Biochemist: What is the target here, and what are we trying to bind to it? I have two sequences in front of me.
Target, the two-component-system connector protein YcgZ (possibly one domain of it): MRQSEFSKSKMGDALFLLNNVPALSQDETMGQIVVEILRAGENLNRREILKKLVGRIELAASAEDVKHFEQLILVVLKSEL
Starting binder, a 65-residue minibinder: SSSRAEEIVEALEEIVKLAEEYKKSSSKEEKKALLKKIERIFEKYGGFVKRVFKELLKEFLKEEQ

Structural biologist: YcgZ is a small protein, and the site lies on its helices. It runs from Arg47, Leu50 and Lys51 through Val54, Ile57 and Glu58 to Val66, Glu70, Ile73, Leu74, Leu77 and Lys78. So it offers a greasy strip of Val, Ile and Leu, edged by positive charges (Arg47, Lys51, Lys78) and negative ones (Glu58, Glu70). The structures and binding effects we discuss are plausible, but they are computed, not measured.

Biochemist: And how does the starting binder sit on that surface?

Structural biologist: The prediction does not settle on a trustworthy arrangement, so I can't assign it reliable contacts. It is the first incumbent, and each substitution is judged against the incumbent of its moment.

Biochemist: Round 1 is A5L, near the start of the binder's helix 1. A small side chain becomes a large, greasy one. What happens?

Structural biologist: A5L is predicted to be tolerated, with affinity about unchanged, so the incumbent stays. Neither Ala5 nor Leu5 has a dependable position against the target. Leu offers more hydrophobic surface, but without a reliable pose we can't say whether any of it meets YcgZ. The contacts don't explain more than that.

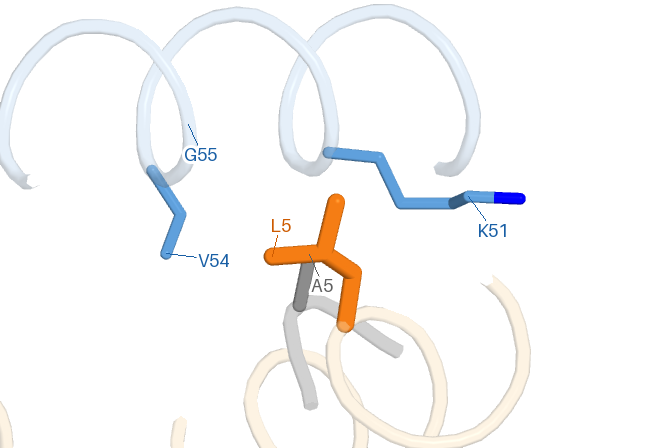
Close-up of A5L on the binder, with the old side chain gray, the new one orange, and target residues Lys51, Val54 and Gly55 blue. Throughout, dashed lines are the polar contacts of just the one model drawn; the discussion ignores those that don't recur across predictions.

Biochemist: Round 2 is E13Q, further along helix 1. The side chain keeps nearly the same size but gives up its negative charge. Does that matter?

Structural biologist: It is computed to be neutral, and the incumbent is kept. Glu13 has no reliable contact in the starting model, while Gln13 is modelled with a hydrogen bond to the target's Arg47. Gln is polar but uncharged, so it can hydrogen-bond to Arg without forming a salt bridge. One such bond may simply be too little to shift the prediction.

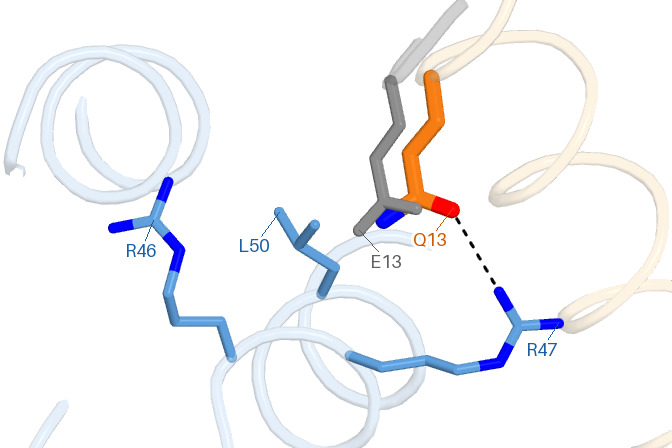
Close-up of E13Q on the binder, with target residues Arg46, Arg47 and Leu50.

Biochemist: Round 3 is E10D, also on helix 1. The negative charge stays, but the side chain is shorter by one carbon. How does it fare?

Structural biologist: E10D is predicted to be advantageous, by a clear margin, and it becomes the new incumbent. Glu10 has no dependable contact beforehand, whereas Asp10 is modelled in a salt bridge with the target's Arg47. Opposite charges attract, which probably contributes. Why Asp does better than Glu is less certain, because both carry the same charge and the old pose is too vague to compare.

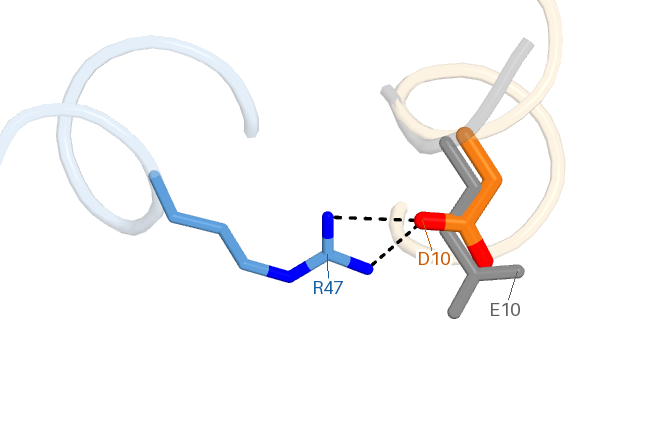
Close-up of E10D on the binder, with target residue Arg47.

Biochemist: With Asp10 in place, round 4 is F48S, near the start of helix 3. A big aromatic ring gives way to a small polar side chain. What is the verdict?

Structural biologist: F48S is computed to be strongly favorable, so the incumbent now carries E10D + F48S. Phe48 rests against the target's Ile57 and Glu58. Ser48 gives up both and sits against Val66 instead. Elsewhere, the binder's Ile8 and Val49 now pack against Glu58, and the binder's Glu55 comes near the target's Glu70, a pairing of like charges that should not help.

Biochemist: So the binder loses a ring and still gains?

Structural biologist: In the model, yes. A likely reason is size: the smaller Ser may leave room for neighboring residues to come closer to the target.

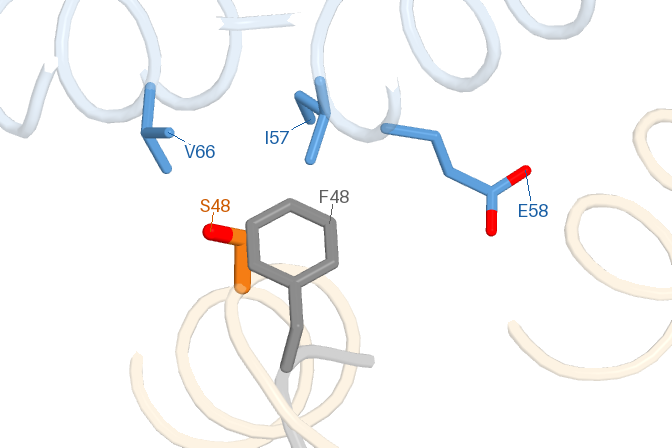
Close-up of F48S on the binder, with target residues Ile57, Glu58 and Val66.

Biochemist: Round 5 is L12F, in the middle of helix 1. One hydrophobic side chain replaces another, but the new one is a bulkier aromatic. Is it better or worse?

Structural biologist: Predicted affinity is much lower, and the incumbent stands. Leu12 packs against the target's Leu77. Phe12 touches more, reaching Val54 and Ile73 as well as Leu77, and the binder's Glu59 gains a contact with Lys78. In exchange, Ile8 lets go of Glu58. The added bulk probably disturbs the fit around it, so more contacts at one position need not mean a better interface.

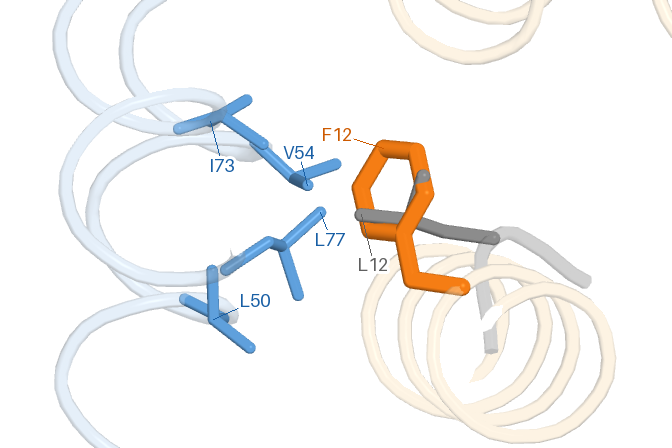
Close-up of L12F on the binder, with target residues Leu50, Val54, Ile73 and Leu77.

Biochemist: Round 6 is R4V, at the beginning of helix 1. A long, positively charged side chain becomes a short, greasy one. What does the prediction say?

Structural biologist: R4V is predicted to be severely damaging, so Arg4 remains. Arg4 lies against the target's Glu58 and forms a salt bridge with it. Val4 has only a marginal contact there, and the binder's Val49 also loses its hold on Glu58. The simplest inference is charge: Val cannot pair with a negative Glu.

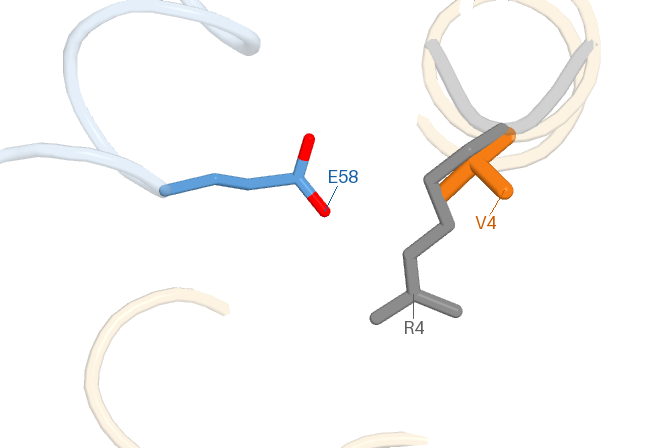
Close-up of R4V on the binder, with target residue Glu58.

Biochemist: Round 7 is E20K, toward the far end of helix 1. It reverses the charge from negative to positive. Any effect?

Structural biologist: It is predicted to be tolerated, with essentially no change, and the incumbent is retained. Neither Glu20 nor Lys20 keeps a lasting contact with the target. That fits the result: a charge far from the partner's surface should have little direct influence on it.

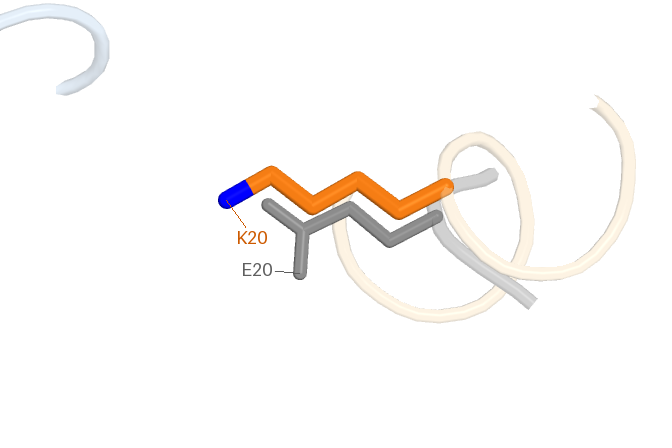
Close-up of E20K on the binder, with no target residue close enough to be drawn.

Biochemist: Round 8 is V52I, in helix 3. This adds a single carbon to a hydrophobic side chain. Is that enough to notice?

Structural biologist: It is; V52I is computed to be strongly unfavorable and is not carried forward. Val52 packs against the target's Ile57 and Glu70, while Ile52 keeps only Ile57. The binder's Ser48 also comes away from Val66, and Val49 from Glu58. Since the chemistry is otherwise so similar, the extra size is the likely culprit.

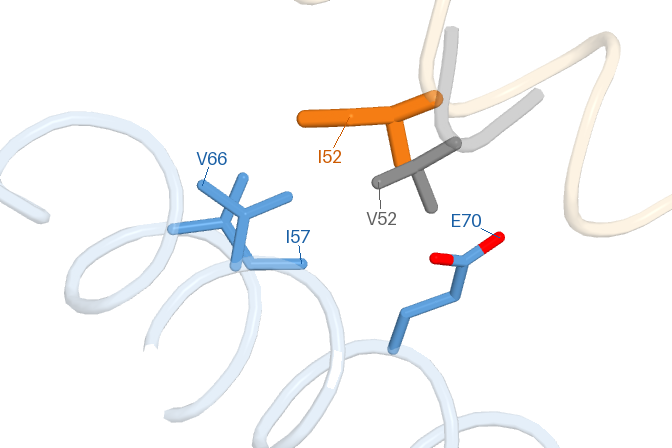
Close-up of V52I on the binder, with target residues Ile57, Val66 and Glu70.

Biochemist: Round 9 is V49A, also in helix 3. It stays hydrophobic but becomes smaller. How does that go?

Structural biologist: Badly, according to the model: predicted affinity is much lower, and Val49 stays. Val49 packs against the target's Glu58, whose side chain has a carbon stretch as well as a charged end. With Ala49, the prediction no longer gives this position a reliable placement. Ala probably has too little hydrophobic bulk to do Val's job.

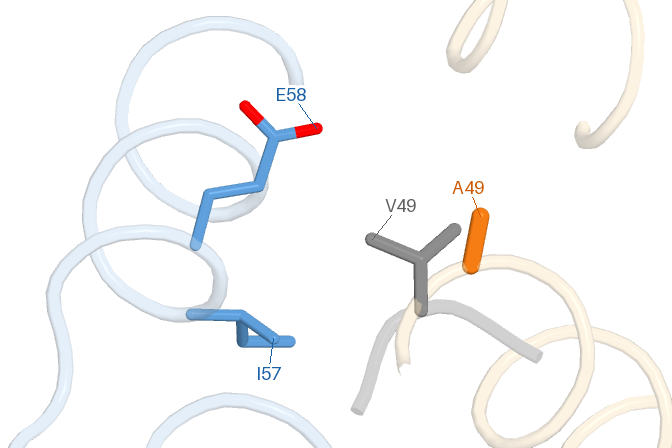
Close-up of V49A on the binder, with target residues Ile57 and Glu58.

Biochemist: Round 10 returns to that position with V49N, which swaps the greasy side chain for a polar, uncharged one. Does polarity suit a spot beside Glu58?

Structural biologist: V49N is predicted to be highly damaging, and the incumbent is unchanged. Asn49 does make a hydrogen bond to Glu58. Other binder residues gain contacts too: Leu12 with Ile73, Leu56 with Leu77, and Glu59 with Lys78. But Ile8 loses Glu58, Ser48 loses Val66, and Val52 loses Ile57. The hydrogen bond apparently doesn't make up for the missing hydrophobic bulk.

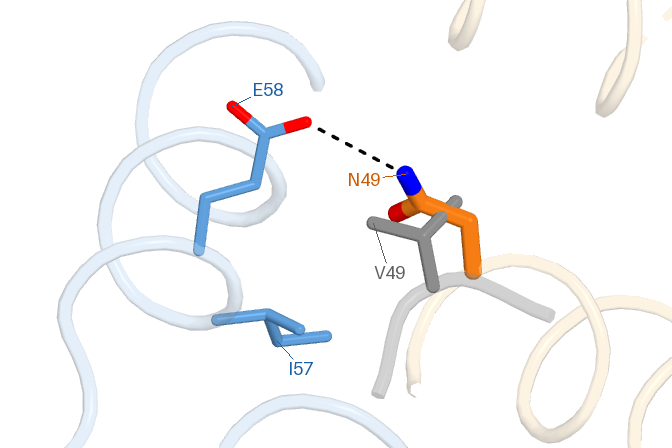
Close-up of V49N on the binder, with target residues Ile57 and Glu58.

Biochemist: Round 11 is K24A, near the end of helix 1. It trims a long, positively charged side chain to a small neutral one. What changes?

Structural biologist: Almost nothing; K24A is predicted to be tolerated, and the incumbent carries on. Neither Lys24 nor Ala24 holds a steady contact with YcgZ, so losing the charge removes no visible interaction.

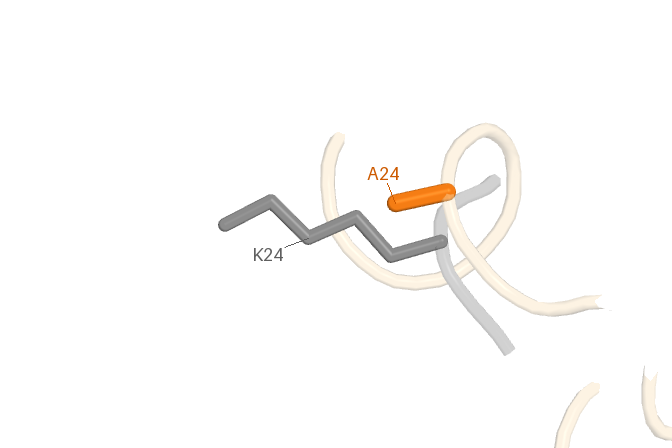
Close-up of K24A on the binder, with no target residue close enough to be drawn.

Biochemist: Round 12 is E64W, in the loop at the binder's tail. A negative charge is replaced by a large aromatic side chain. Does the target notice?

Structural biologist: E64W is computed to be unfavorable, so Glu64 is kept. Neither Glu64 nor Trp64 has a lasting contact with the target, and no other contact is seen to change. The contacts therefore leave this result unexplained.

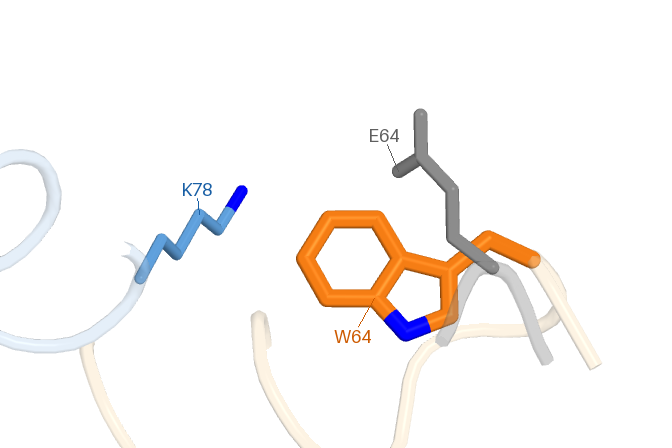
Close-up of E64W on the binder, with target residue Lys78.

Biochemist: Round 13 goes back to helix 3 with V52M. Met is longer and more flexible than Val, but still hydrophobic. Can it settle in?

Structural biologist: Not in the prediction: V52M is strongly damaging, and Val52 remains. On paper the local picture looks richer. Met52 keeps Ile57 and Glu70 and adds Val54, the binder's Arg51 forms a salt bridge with Glu70, and Glu55 no longer crowds Glu70 with its like charge. The cost is Ser48's contact with Val66. As with Ile, the larger side chain probably fits poorly here, whatever it touches.

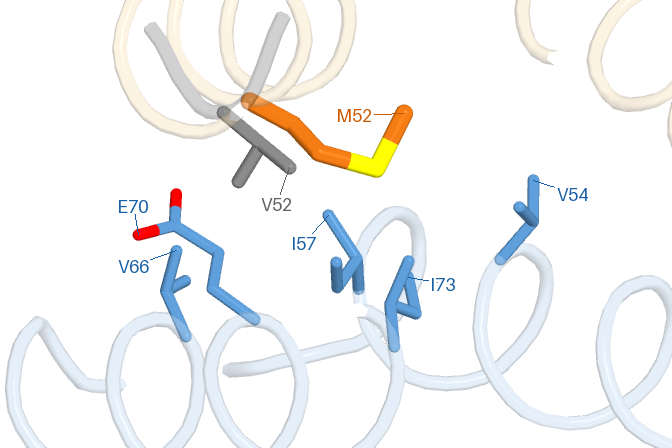
Close-up of V52M on the binder, with target residues Val54, Ile57, Val66, Glu70 and Ile73.

Biochemist: Round 14 is A19L, on helix 1. A small side chain becomes a large hydrophobic one. What is the outcome?

Structural biologist: Predicted affinity is much lower, and the incumbent stays. Yet neither Ala19 nor Leu19 holds a steady contact with the target. The visible change is elsewhere, where the binder's Leu56 takes up contact with Leu77 as Phe60 loses it. That shift accompanies the result, but doesn't really explain so large a drop.

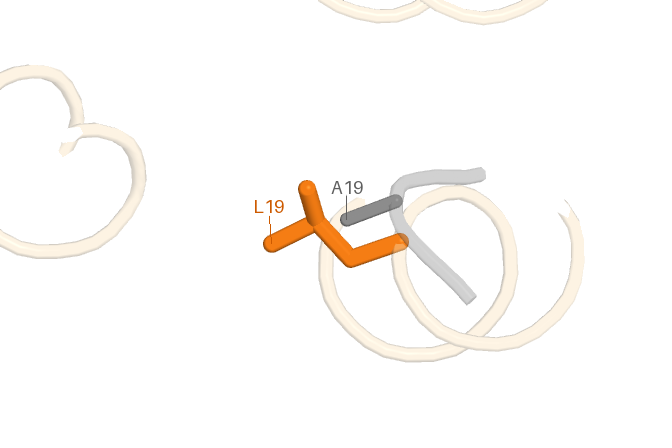
Close-up of A19L on the binder, with no target residue close enough to be drawn.

Biochemist: Round 15 is L12W, so position 12 gets the largest aromatic side chain. How does it compare with Leu?

Structural biologist: L12W is computed to be strongly unfavorable, and Leu12 is retained. Trp12 touches Val54, Ile73 and Leu77, where Leu12 has only Leu77. Around it, Ala5 gains Val54, Ser48 gains a hydrogen bond to Glu70, and Arg51 gains a salt bridge with Glu70. Meanwhile Ile8 and Val49 both lose Glu58, and Ser48 loses Val66. Excess bulk is again the likely reason, in line with Phe at this position.

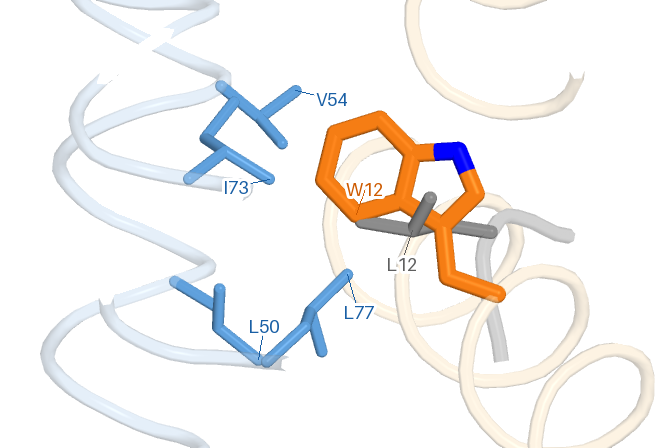
Close-up of L12W on the binder, with target residues Leu50, Val54, Ile73 and Leu77.

Biochemist: Round 16 is R4H, at the start of helix 1. His is polar and shorter than Arg, and it is often uncharged near neutral pH. Is it an adequate stand-in?

Structural biologist: R4H is predicted to be damaging, though less severely than Val at the same position. Arg4 stays. His4 keeps a hydrogen bond to the target's Glu58, but Arg4's salt bridge and packing are gone. A weaker charge attraction would fit both results.

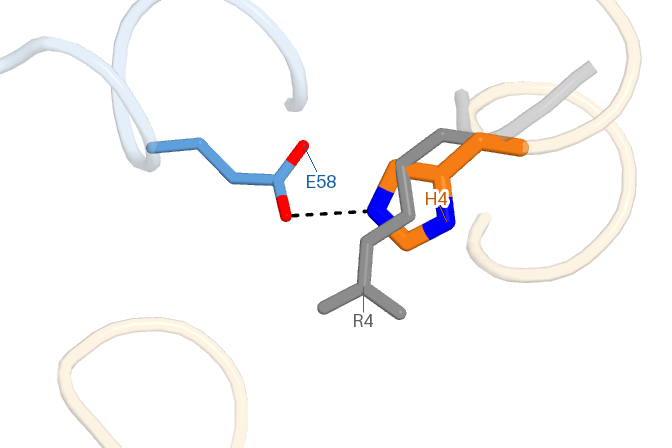
Close-up of R4H on the binder, with target residue Glu58.

Biochemist: Round 17 is V49L, in helix 3. This time position 49 stays hydrophobic and gets slightly larger. What does that do?

Structural biologist: V49L is predicted to be tolerated, at about the same affinity, so the incumbent keeps Val. Leu49 makes only light contact with Ile57 and Glu58, while the backbone of the binder's Glu6 gains a hydrogen bond to Arg47. Leu seems to preserve enough hydrophobic bulk, which Ala and Asn do not.

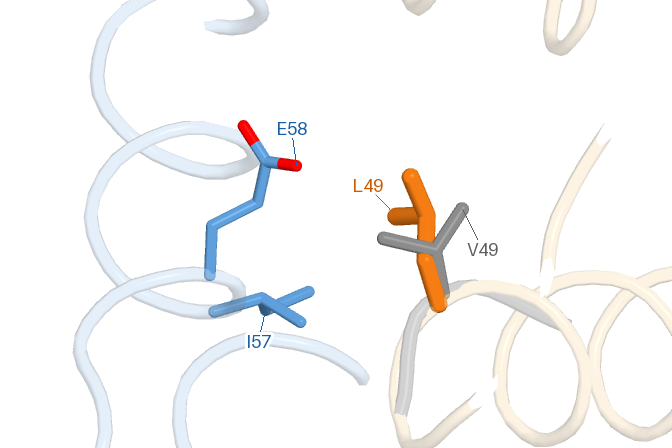
Close-up of V49L on the binder, with target residues Ile57 and Glu58.

Biochemist: Round 18 is F60S, late in helix 3. A large aromatic side chain becomes a small polar one, the same exchange as at position 48. Does it play out the same way?

Structural biologist: No, here it is computed to be unfavorable, and Phe60 is kept. Phe60 packs against the target's Leu77, while Ser60 has no steady contact. The binder's Leu56 moves onto Leu77 but leaves Ile73 and Leu74. Ser is probably too small and polar to replace a greasy partner for Leu77.

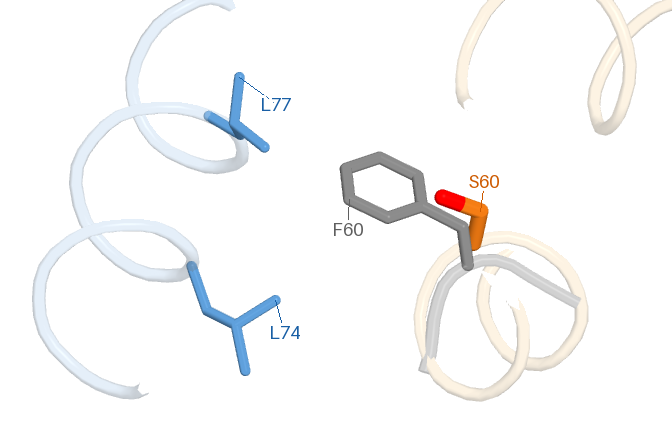
Close-up of F60S on the binder, with target residues Leu74 and Leu77.

Biochemist: Round 19 is F60R, which puts a long, positively charged side chain at that position. Can length make up for the lost ring?

Structural biologist: It doesn't appear to: predicted affinity is lower, and the incumbent holds. Arg60's side chain hydrogen-bonds to the backbone of Leu77, and Leu56 also gains contact with Leu77. Still, a charged group is a poor match for Leu77's greasy side chain, which probably outweighs the new bond.

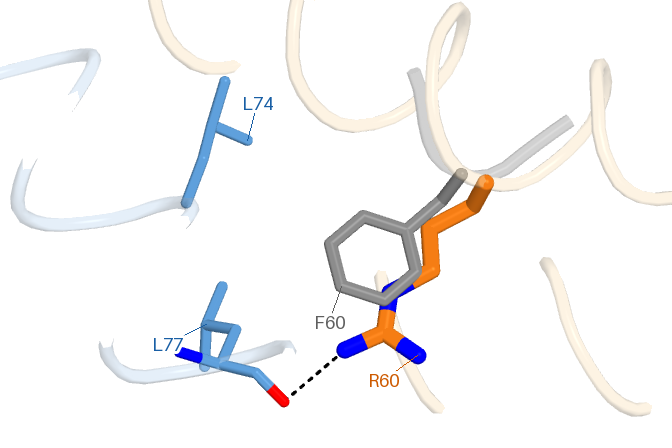
Close-up of F60R on the binder, with target residues Leu74 and Leu77.

Biochemist: Which design stands at the end, then?

Structural biologist: The one carrying E10D + F48S. It is predicted to bind far better than the starting design, and its modelled interface is confident, unlike the starting one.
Final binder: SSSRAEEIVDALEEIVKLAEEYKKSSSKEEKKALLKKIERIFEKYGGSVKRVFKELLKEFLKEEQ

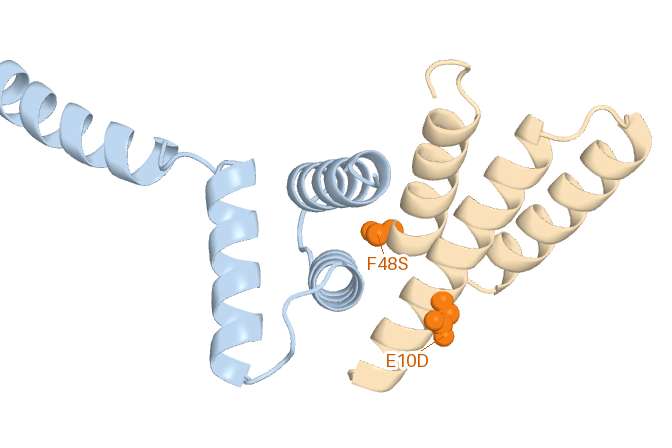
The whole final complex, with the target pale blue, the binder pale orange, and the side chains that differ from the start shown as orange spheres.

Biochemist: What does this target want from a binder?

Structural biologist: The predictions favor two helices, 1 and 3, sharing the work. At the charged edge, they favor Arg at position 4 to pair with Glu58; Val and His both do worse. Asp10 pairs with Arg47, and Glu13 does too in the final model, although Gln13 was about equal when tried in the starting design. Glu6 pairs with Lys51, but no substitution tests it.

Biochemist: And along the greasy strip?

Structural biologist: There the fit seems tight. Position 12 favors Leu over Phe or Trp, and position 52 favors Val over Ile or Met. Position 49 wants a medium-sized hydrophobic side chain: Val and Leu come out alike, while Ala and Asn fall far behind. Position 60 favors Phe, set against Leu77, over Ser or Arg. Position 48 favors small Ser over Phe. Ile8, Val9 and Leu56 also line the interface, but they are untested.

Biochemist: What should a designer avoid?

Structural biologist: Avoid adding bulk at positions 12 and 52 just to collect contacts, trading Arg4's charge away, or placing polar groups at 49 and 60. Don't assume that positions off the interface are free, either. E20K and K24A are predicted to be harmless, but A19L and E64W are not, for reasons the contacts don't show.